# Loop contacts between a nanobody and a MoaD/ThiS family protein

## The covered surface

The surface that the binder covers combines two kinds of chemistry. Strands and a neighbouring loop offer mostly nonpolar side chains with one tyrosine among them, while a helix end and the loop beyond it present a cluster of arginines. The target is a MoaD/ThiS family protein from an unclassified member of the Spirochaetota, and the sequence used here may be only one domain of it. Proteins of this family are small sulfur carriers with a ubiquitin-like fold.

Target sequence: MRREINITIKYYSGIARELGLEGYDSAKGVVLTVRAGTRLRTVLRRAGLRRLARYSYFRGGERISAWRVLKDRDEVSCLKPSGGG

The binder is a nanobody, a single antibody domain that reaches its target mainly through three loops, CDR1, CDR2 and CDR3. Its residues are numbered sequentially along the chain, not by an antibody scheme.

Starting nanobody: QVQLVESGGGVVQPGRSLRLSCAASGSISDLVIMGWYRQAPGKQRELVASIHIIYGLTNYADSVKGRFTISRDNSKNTMYLQMNSLKPEDTAVYYCYAIDADFPGPPTDPDNAYWGQGTQVTVSS

Predicted structure:
């Protein structure tokens, strides 16, 4: 039986506004429960983010791919790179 | 494909309440936003309320804030609109809508949404 994990996504660069997230608190981000084995891109697509290659993703200061499998308690920052996409 | 079926509409007196339901079926795993629009005769369709599926954050039209509450049943693919303190100006056909992650454009744009057939709400003395 596949267990669930908890993750946090923090959106920067005006991304939360583009996603229409009313009441978004940038200090807290959004917390999700997902199945173990879920990739970052799955969460981002379900949040409504499009053209995932246009963004940078970081976990603990490490740049990561949207294909990365999420781990329990991951905190991922999502930003627009300087110069756009 | 996604099918949306509304229920719960009716005729009520001002000040009363109704609860609308929207059952979603089909390929629903990629839904991003669900919500309600309404359209009174001769007027443009207007947003009433929406909920972001995975984050649970809600948005309401100013005209319904404090009176209407959108919610979703965690164990079912059903969204609800609790409509309290109904006024004659709330009379309209209420449409459930849903936006898929694969739709082009921003997830706040209803132009490519799935739509239900609508349910009539009439508030009259």
């Amino acid at each position: 039986m596949r267990r669930e994990i908890n993750i946090t996504i923090k959106y920067y660069s005006g991304i939360a506004r583009e996603l229409g997230l009313e009441g978004y608190d940038s200090a807290k981000g959004v917390v999700l429960t997902v199945r173990a084995g879920t990739r970052l891109r799955t969460v981002l697509r379900r949040a409504g983010l499009r053209r995932l290659a246009r963004y940078s993703y970081f976990r603990g200061g490490e740049r990561i791919s949207a294909w990365r499998v999420l781990k329990d308690r991951d905190e991922v920052s999502c930003l627009k790179p300087s110069g756009g996409g | 494909q996604v099918q949306l079926v509304e229920s719960g509409g009716g005729v009520v007196q001002p000040g009363r309440s109704l609860r609308l339901s929207c059952a979603a079926s089909g390929s629903i795993s990629d839904l991003v936003i669900m919500g309600w629009y309404r359209q009174a005769p001769g007027k443009q369709r207007e947003l009433v309320a929406s909920i972001h599926i995975i984050y649970g954050l809600t948005n309401y039209a100013d005209s319904v804030k404090g009176r209407f509450t959108i919610s979703r049943d965690n164990s079912k693919n059903t969204m609800y609109l609790q409509m309290n303190s109904l006024k004659p100006e709330d009379t309209a056909v209420y449409y459930c809508y849903a936006i898929d992650a694969d739709f082009p454009g921003p997830p706040t744009d209803p132009d490519n949404a799935y739509w239900g057939q609508g349910t009539q709400v009439t508030v009259s003395s």

In the starting model, CDR2 lies over the nonpolar part of the patch. The binder's Y55 hydrogen-bonds to the target's Y11 and packs against L21, V30, L32 and A47, and the binder's I54 packs on the target's L32, R46 and A47. At the arginine cluster, the binder's D30 in CDR1 and D102 in CDR3 each form a salt bridge with the target's R45. Structures and outcomes alike are computed, not measured: each change in binding is read from how a structure prediction model rates the modelled interface of that variant.

## CDR3 beside the arginines, CDR2 over the strands

The first variant carries A101->P in CDR3. In the starting nanobody, A101 sits between two aspartates and makes only slight contact with the target's R45 and R50. The predicted effect is strongly negative, and the starting design remains the running best. The model no longer settles on a reliable placement for the nanobody, so no contacts can be read for P101. Proline's rigid ring restricts the backbone, which may disturb the loop that carries D102.

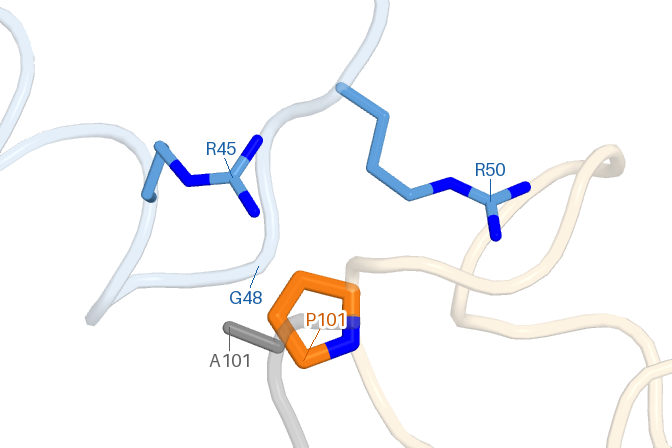
Close-up of A101->P with the old side chain in gray, the new one in orange and the target's R45, G48 and R50 in blue. In every panel, a dashed line is a polar contact in that particular model; the discussion ignores those that don't recur across predictions.

The next variant moves to CDR2 with Y55->S, at the residue that bonds to the target's Y11 and covers L21, V30, L32 and A47. Predicted binding is far weaker, and the running best stands. No dependable pose remains for S55. Serine keeps a hydroxyl but has no aromatic ring, so the likely loss is the broad nonpolar contact.

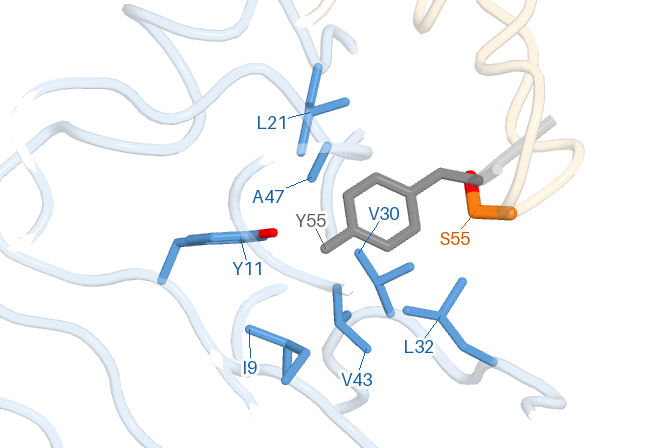
Close-up of Y55->S with the target's I9, Y11, L21, V30, L32, V43 and A47 drawn.

H52->K lies nearby in CDR2. Histidine 52 packs on the target's L21 and A47, and its side chain hydrogen-bonds to the backbone of A47. This variant ranks better and becomes the running best. K52 itself only skims the target's L19, G20 and L21, and the binder's L57, N59 and P107 lose their contacts with L21, E22 and L19. In exchange, the side chain of Y55 now bonds to the backbone of the target's A47, I54 reaches V43, and A101 packs on R45. The gains at Y55 and I54 may outweigh the losses, though the contacts do not settle the matter.

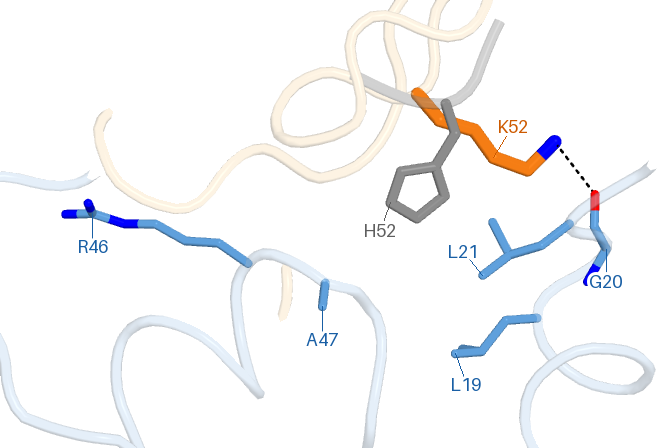
Close-up of H52->K with the target's L19, G20, L21, R46 and A47 drawn.

With K52 in place, A101->W replaces the small side chain that now packs on the target's R45. The modelled interaction is essentially unchanged in strength, and the running best is kept. W101 packs on the target's R45 and G48, its side chain bonds to the backbone of L49, and its own backbone bonds to R50. Meanwhile D102 loses its salt bridge with R45, and V32 its contact with R46. The larger aromatic surface probably gains about as much as these losses cost.

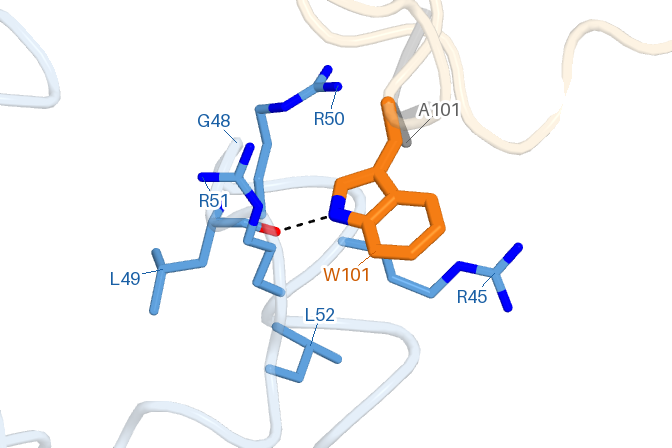
Close-up of A101->W with the target's R45, G48, L49, R50, R51 and L52 drawn.

Y55->F removes a single hydroxyl group and leaves the ring. In the running best, the tyrosine side chain bonds to both Y11 and the backbone of A47 on the target, while packing on L21, V30, L32 and A47. The substitution is predicted to diminish binding severely, so it is not carried forward. The model finds no trustworthy pose for F55. Since phenylalanine cannot make either hydrogen bond, the hydroxyl appears to matter as well as the ring.

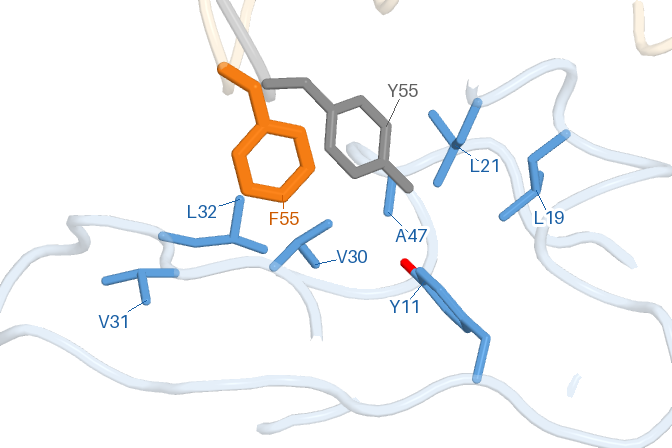
Close-up of Y55->F, laid onto the earlier design's pose, with the target's Y11, L19, L21, V30, V31, L32 and A47 drawn.

## CDR1 and the nonpolar centre of CDR2

V32->E turns to CDR1, where V32 packs on the target's R46 and G48. The variant ranks far worse, and the running best is unchanged. No reliable arrangement is left from which to read contacts for E32. A negative charge close to arginines might look attractive, but here it apparently does not repay the loss of a compact nonpolar side chain.

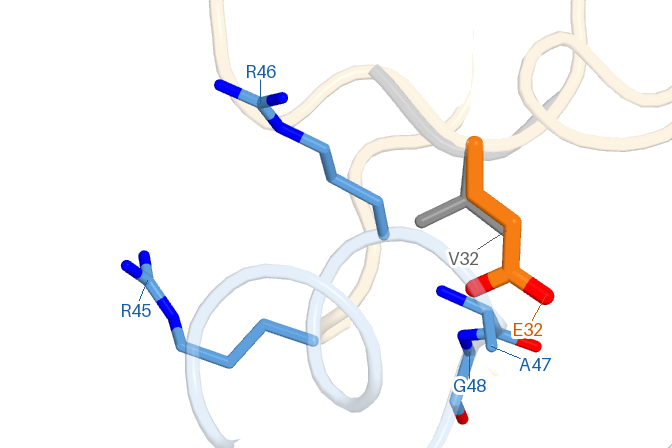
Close-up of V32->E, laid onto the earlier design's pose, with the target's R45, R46, A47 and G48 drawn.

I54->K places a charged side chain where isoleucine packs on the target's L32, V43, R46 and A47. The modelled interaction becomes much weaker, and the substitution is dropped. The predicted placement is lost altogether. Lysine's positive charge is poorly matched to a nonpolar pocket edged by the target's R46, which carries the same charge.

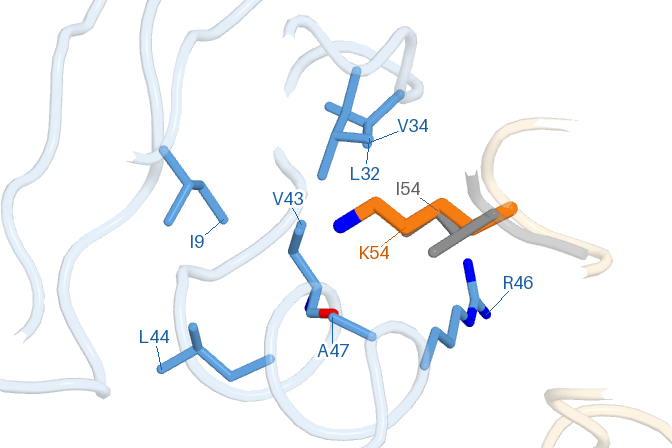
Close-up of I54->K, laid onto the earlier design's pose, with the target's I9, L32, V34, V43, L44, R46 and A47 drawn.

G56->N follows Y55 directly in the chain. Glycine 56 has no lasting contact with the target. The substitution is predicted to boost binding, and N56 joins K52 in the running best. Yet N56 has no lasting contact with the target either, so the contacts leave this improvement unexplained.

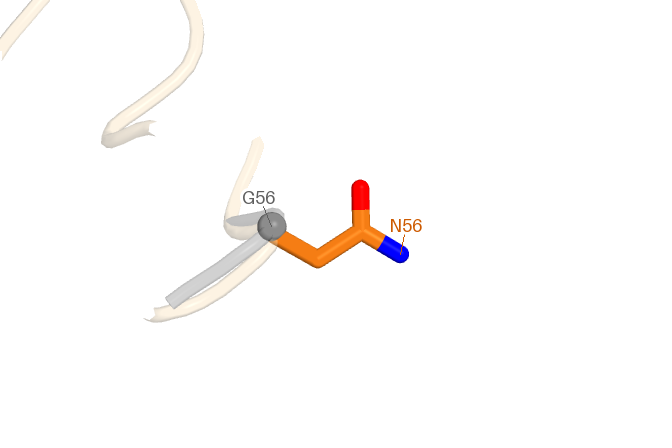
Close-up of G56->N, where no target residue is close enough to be drawn.

V32->P returns to CDR1 and to the valine that packs on the target's R46 and G48. Predicted binding is weaker, and V32 is retained. P32 still packs on G48 but gives up R46, and the binder's D30 loses its salt bridge with R45. Proline stays nonpolar, so its rigidity may be what costs these contacts.

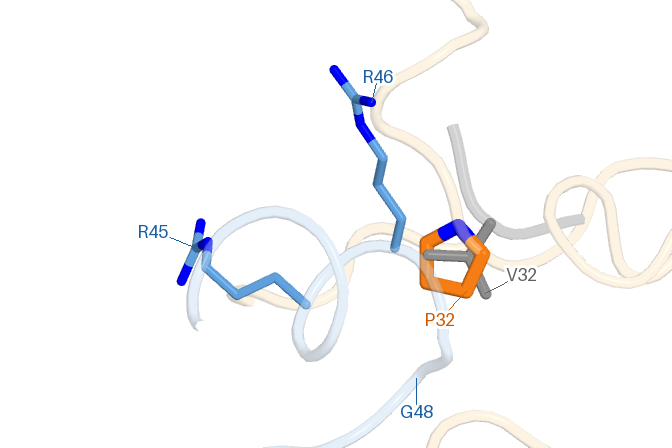
Close-up of V32->P with the target's R45, R46 and G48 drawn.

## The loop margins and the strand contacts

P104->T lies in CDR3, at a proline with no lasting contact to the target. The variant ranks level with the running best, which is kept. T104 comes only marginally close to the target's R50. A site so lightly engaged would be expected to respond little to a change of this size.

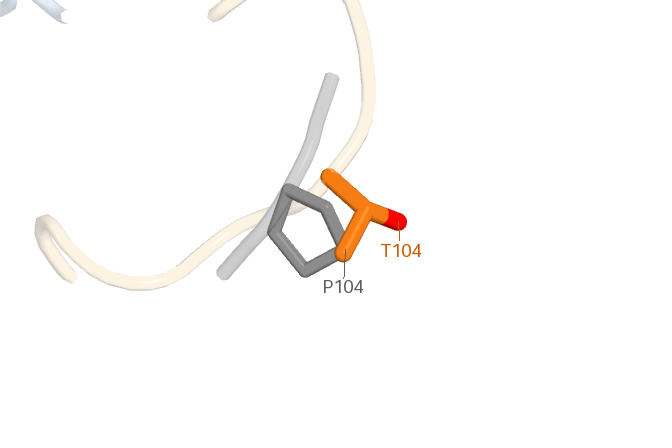
Close-up of P104->T, where no target residue is close enough to be drawn.

L31->Y changes a CDR1 residue that makes only fleeting contact with the target's R46. The predicted effect is neutral, and L31 stays. Y31 has the same fleeting contact, while the neighbouring D30 loses its salt bridge with the target's R45. The added ring brings no new contact of its own, and the contacts do not show what offsets the lost salt bridge.

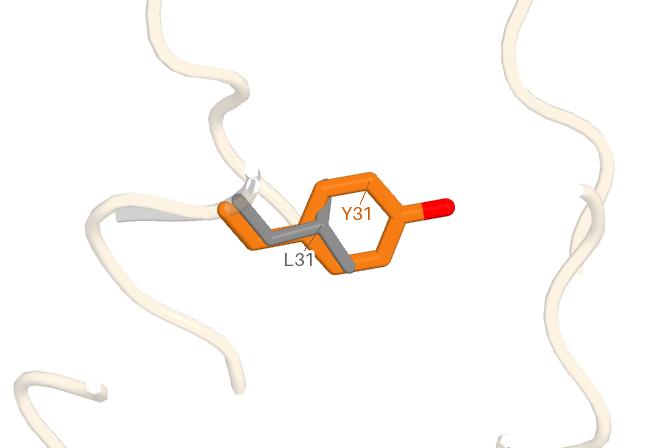
Close-up of L31->Y, where no target residue is close enough to be drawn.

I54->V makes a small cut in the nonpolar side chain that touches the target's L32, V43, R46 and A47. This variant ranks worse than the running best, which keeps its isoleucine. V54 still packs on L32, R46 and A47 but no longer on V43. The shorter side chain probably fills the site less completely.

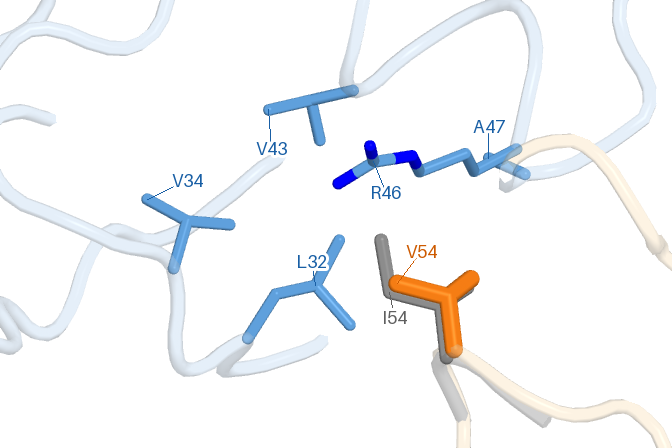
Close-up of I54->V with the target's L32, V34, V43, R46 and A47 drawn.

L31->W puts the largest aromatic side chain at the CDR1 position that scarcely meets the target's R46. The modelled interaction gets weaker, and the running best remains. W31 contacts R46 no more firmly than leucine did. The binder's A101 gains packing on R46, but D30 loses its salt bridge with R45. That loss also accompanies the neutral L31->Y, so it cannot by itself account for the decline; the greater bulk of tryptophan may contribute.

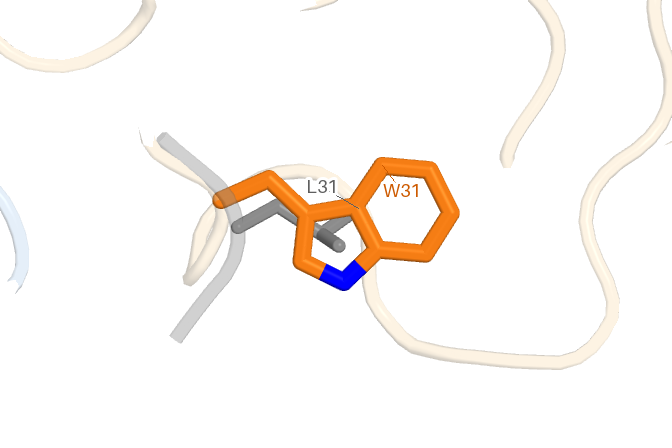
Close-up of L31->W, where no target residue is close enough to be drawn.

Y55->D exchanges the central CDR2 tyrosine, with its bonds to Y11 and the A47 backbone of the target, for a short acidic residue. The predicted effect is severely negative, and Y55 is retained. D55 leaves the model without a dependable pose. Aspartate brings a charge and no ring to a largely nonpolar surface, a poor exchange on both counts.

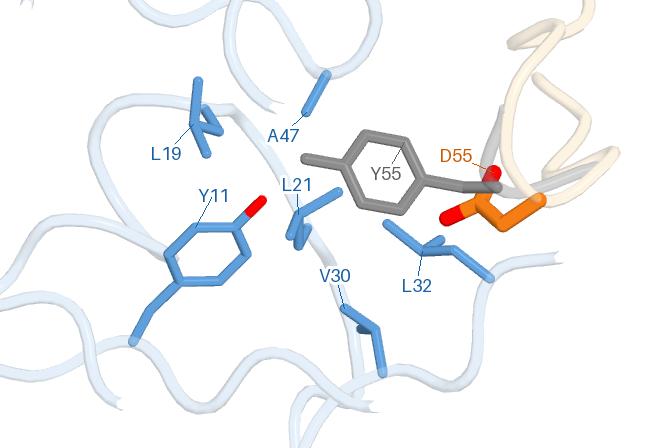
Close-up of Y55->D, laid onto the earlier design's pose, with the target's Y11, L19, L21, V30, L32 and A47 drawn.

I33->T sits at the end of CDR1, where I33 has no lasting contact with the target. Predicted binding holds steady, and the running best does not change. T33 makes no lasting contact either, which agrees with the small response.

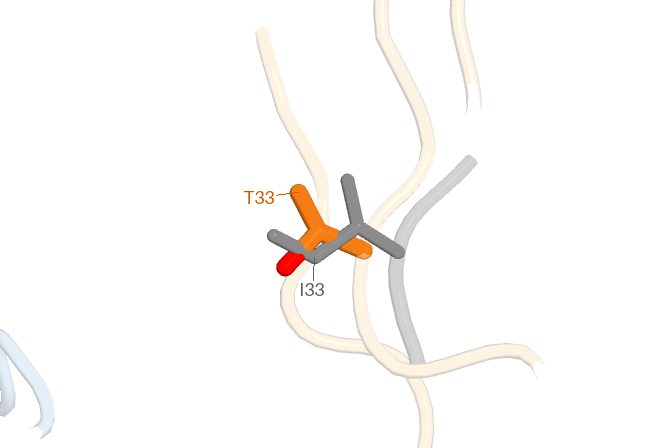
Close-up of I33->T, where no target residue is close enough to be drawn.

## The tip of CDR3 and the central tyrosine

F103->S follows D102 in CDR3. Phenylalanine 103 meets the target through its backbone, which hydrogen-bonds to R50; its large side chain makes no listed contact. The variant ranks better and becomes the running best, now with K52, N56 and S103. The backbone of S103 keeps the bond to R50. A small polar side chain may simply suit this spot better than a large nonpolar one that finds no partner on the target.

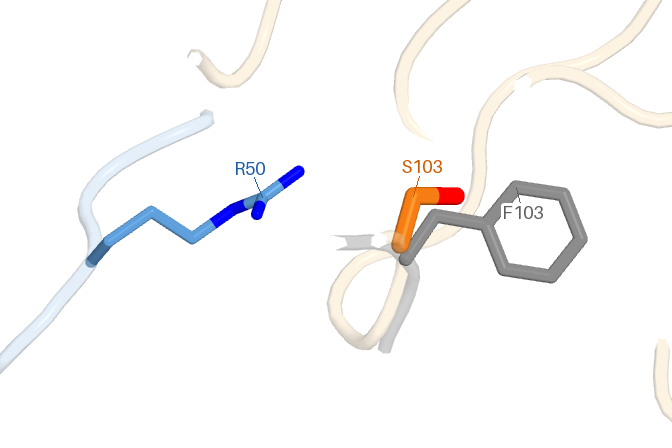
Close-up of F103->S with the target's R50 drawn.

Y55->S is then made in this new background, where the tyrosine still bonds to the target's Y11 and the A47 backbone and packs on Y11, L21, V30, L32 and A47. Predicted binding is far weaker, and Y55 stays. As in the original background, the model gives no reliable pose for S55. The three accepted substitutions evidently do not make up for the missing ring.

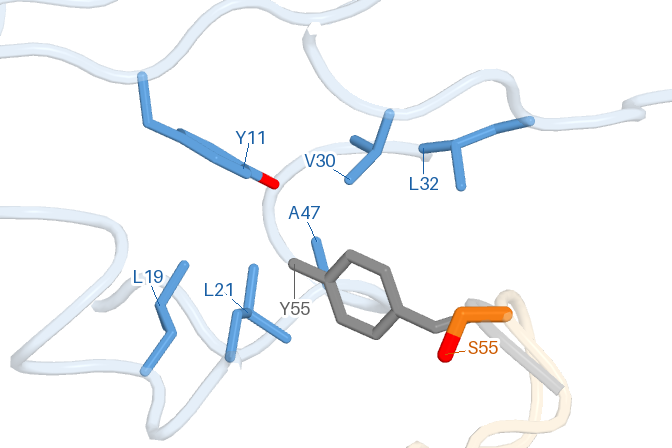
Close-up of Y55->S, laid onto the earlier design's pose, with the target's Y11, L19, L21, V30, L32 and A47 drawn.

The overall best design therefore carries H52->K, G56->N and F103->S, and is predicted to bind far more strongly than the starting nanobody.

Final nanobody: QVQLVESGGGVVQPGRSLRLSCAASGSISDLVIMGWYRQAPGKQRELVASIKIIYNLTNYADSVKGRFTISRDNSKNTMYLQMNSLKPEDTAVYYCYAIDADSPGPPTDPDNAYWGQGTQVTVSS

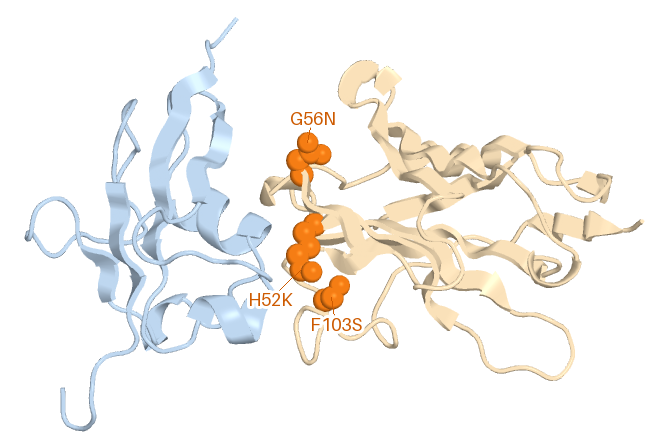
The whole final complex, with the target in pale blue, the binder in pale orange and the side chains that differ from the start as orange spheres.

## What this target wants from a binder

The predictions favor a binder whose CDR2 centres on a tyrosine. At position 55, phenylalanine lacks the hydroxyl, serine lacks the ring and aspartate adds a charge, and each is predicted to be far worse. Both the ring, against the target's L21, V30, L32 and A47, and the hydroxyl, near Y11 and the A47 backbone, therefore seem to be needed. Beside it, position 54 calls for a nonpolar side chain long enough to reach the target's V43: valine is predicted to be weaker, and lysine much weaker.

Around the target's arginines, position 32 favors the compact, nonpolar valine over either glutamate or proline. Acidic residues at 30 and 102 form salt bridges with R45 in the final model, and D30 also engages R46. Neither aspartate was itself substituted, however, and some variants lose one of these bridges with no predicted penalty, so their individual weight remains uncertain. At 101, alanine and tryptophan rank alike while proline ranks far worse, which argues against a rigid residue there but not against size.

Elsewhere, the predictions favor lysine at 52, asparagine at 56 and serine at 103, each better than the residue it replaced, although only the last has a fairly simple explanation in the contacts. Positions 33 and 104 tolerate the single change made at each. Position 31 accepts tyrosine but not tryptophan, so added bulk at the margin earns nothing when it finds no new contact. The main things to avoid are charge in the nonpolar centre, any trimming of Y55 or I54, and proline at the two loop positions where it was introduced, 32 and 101.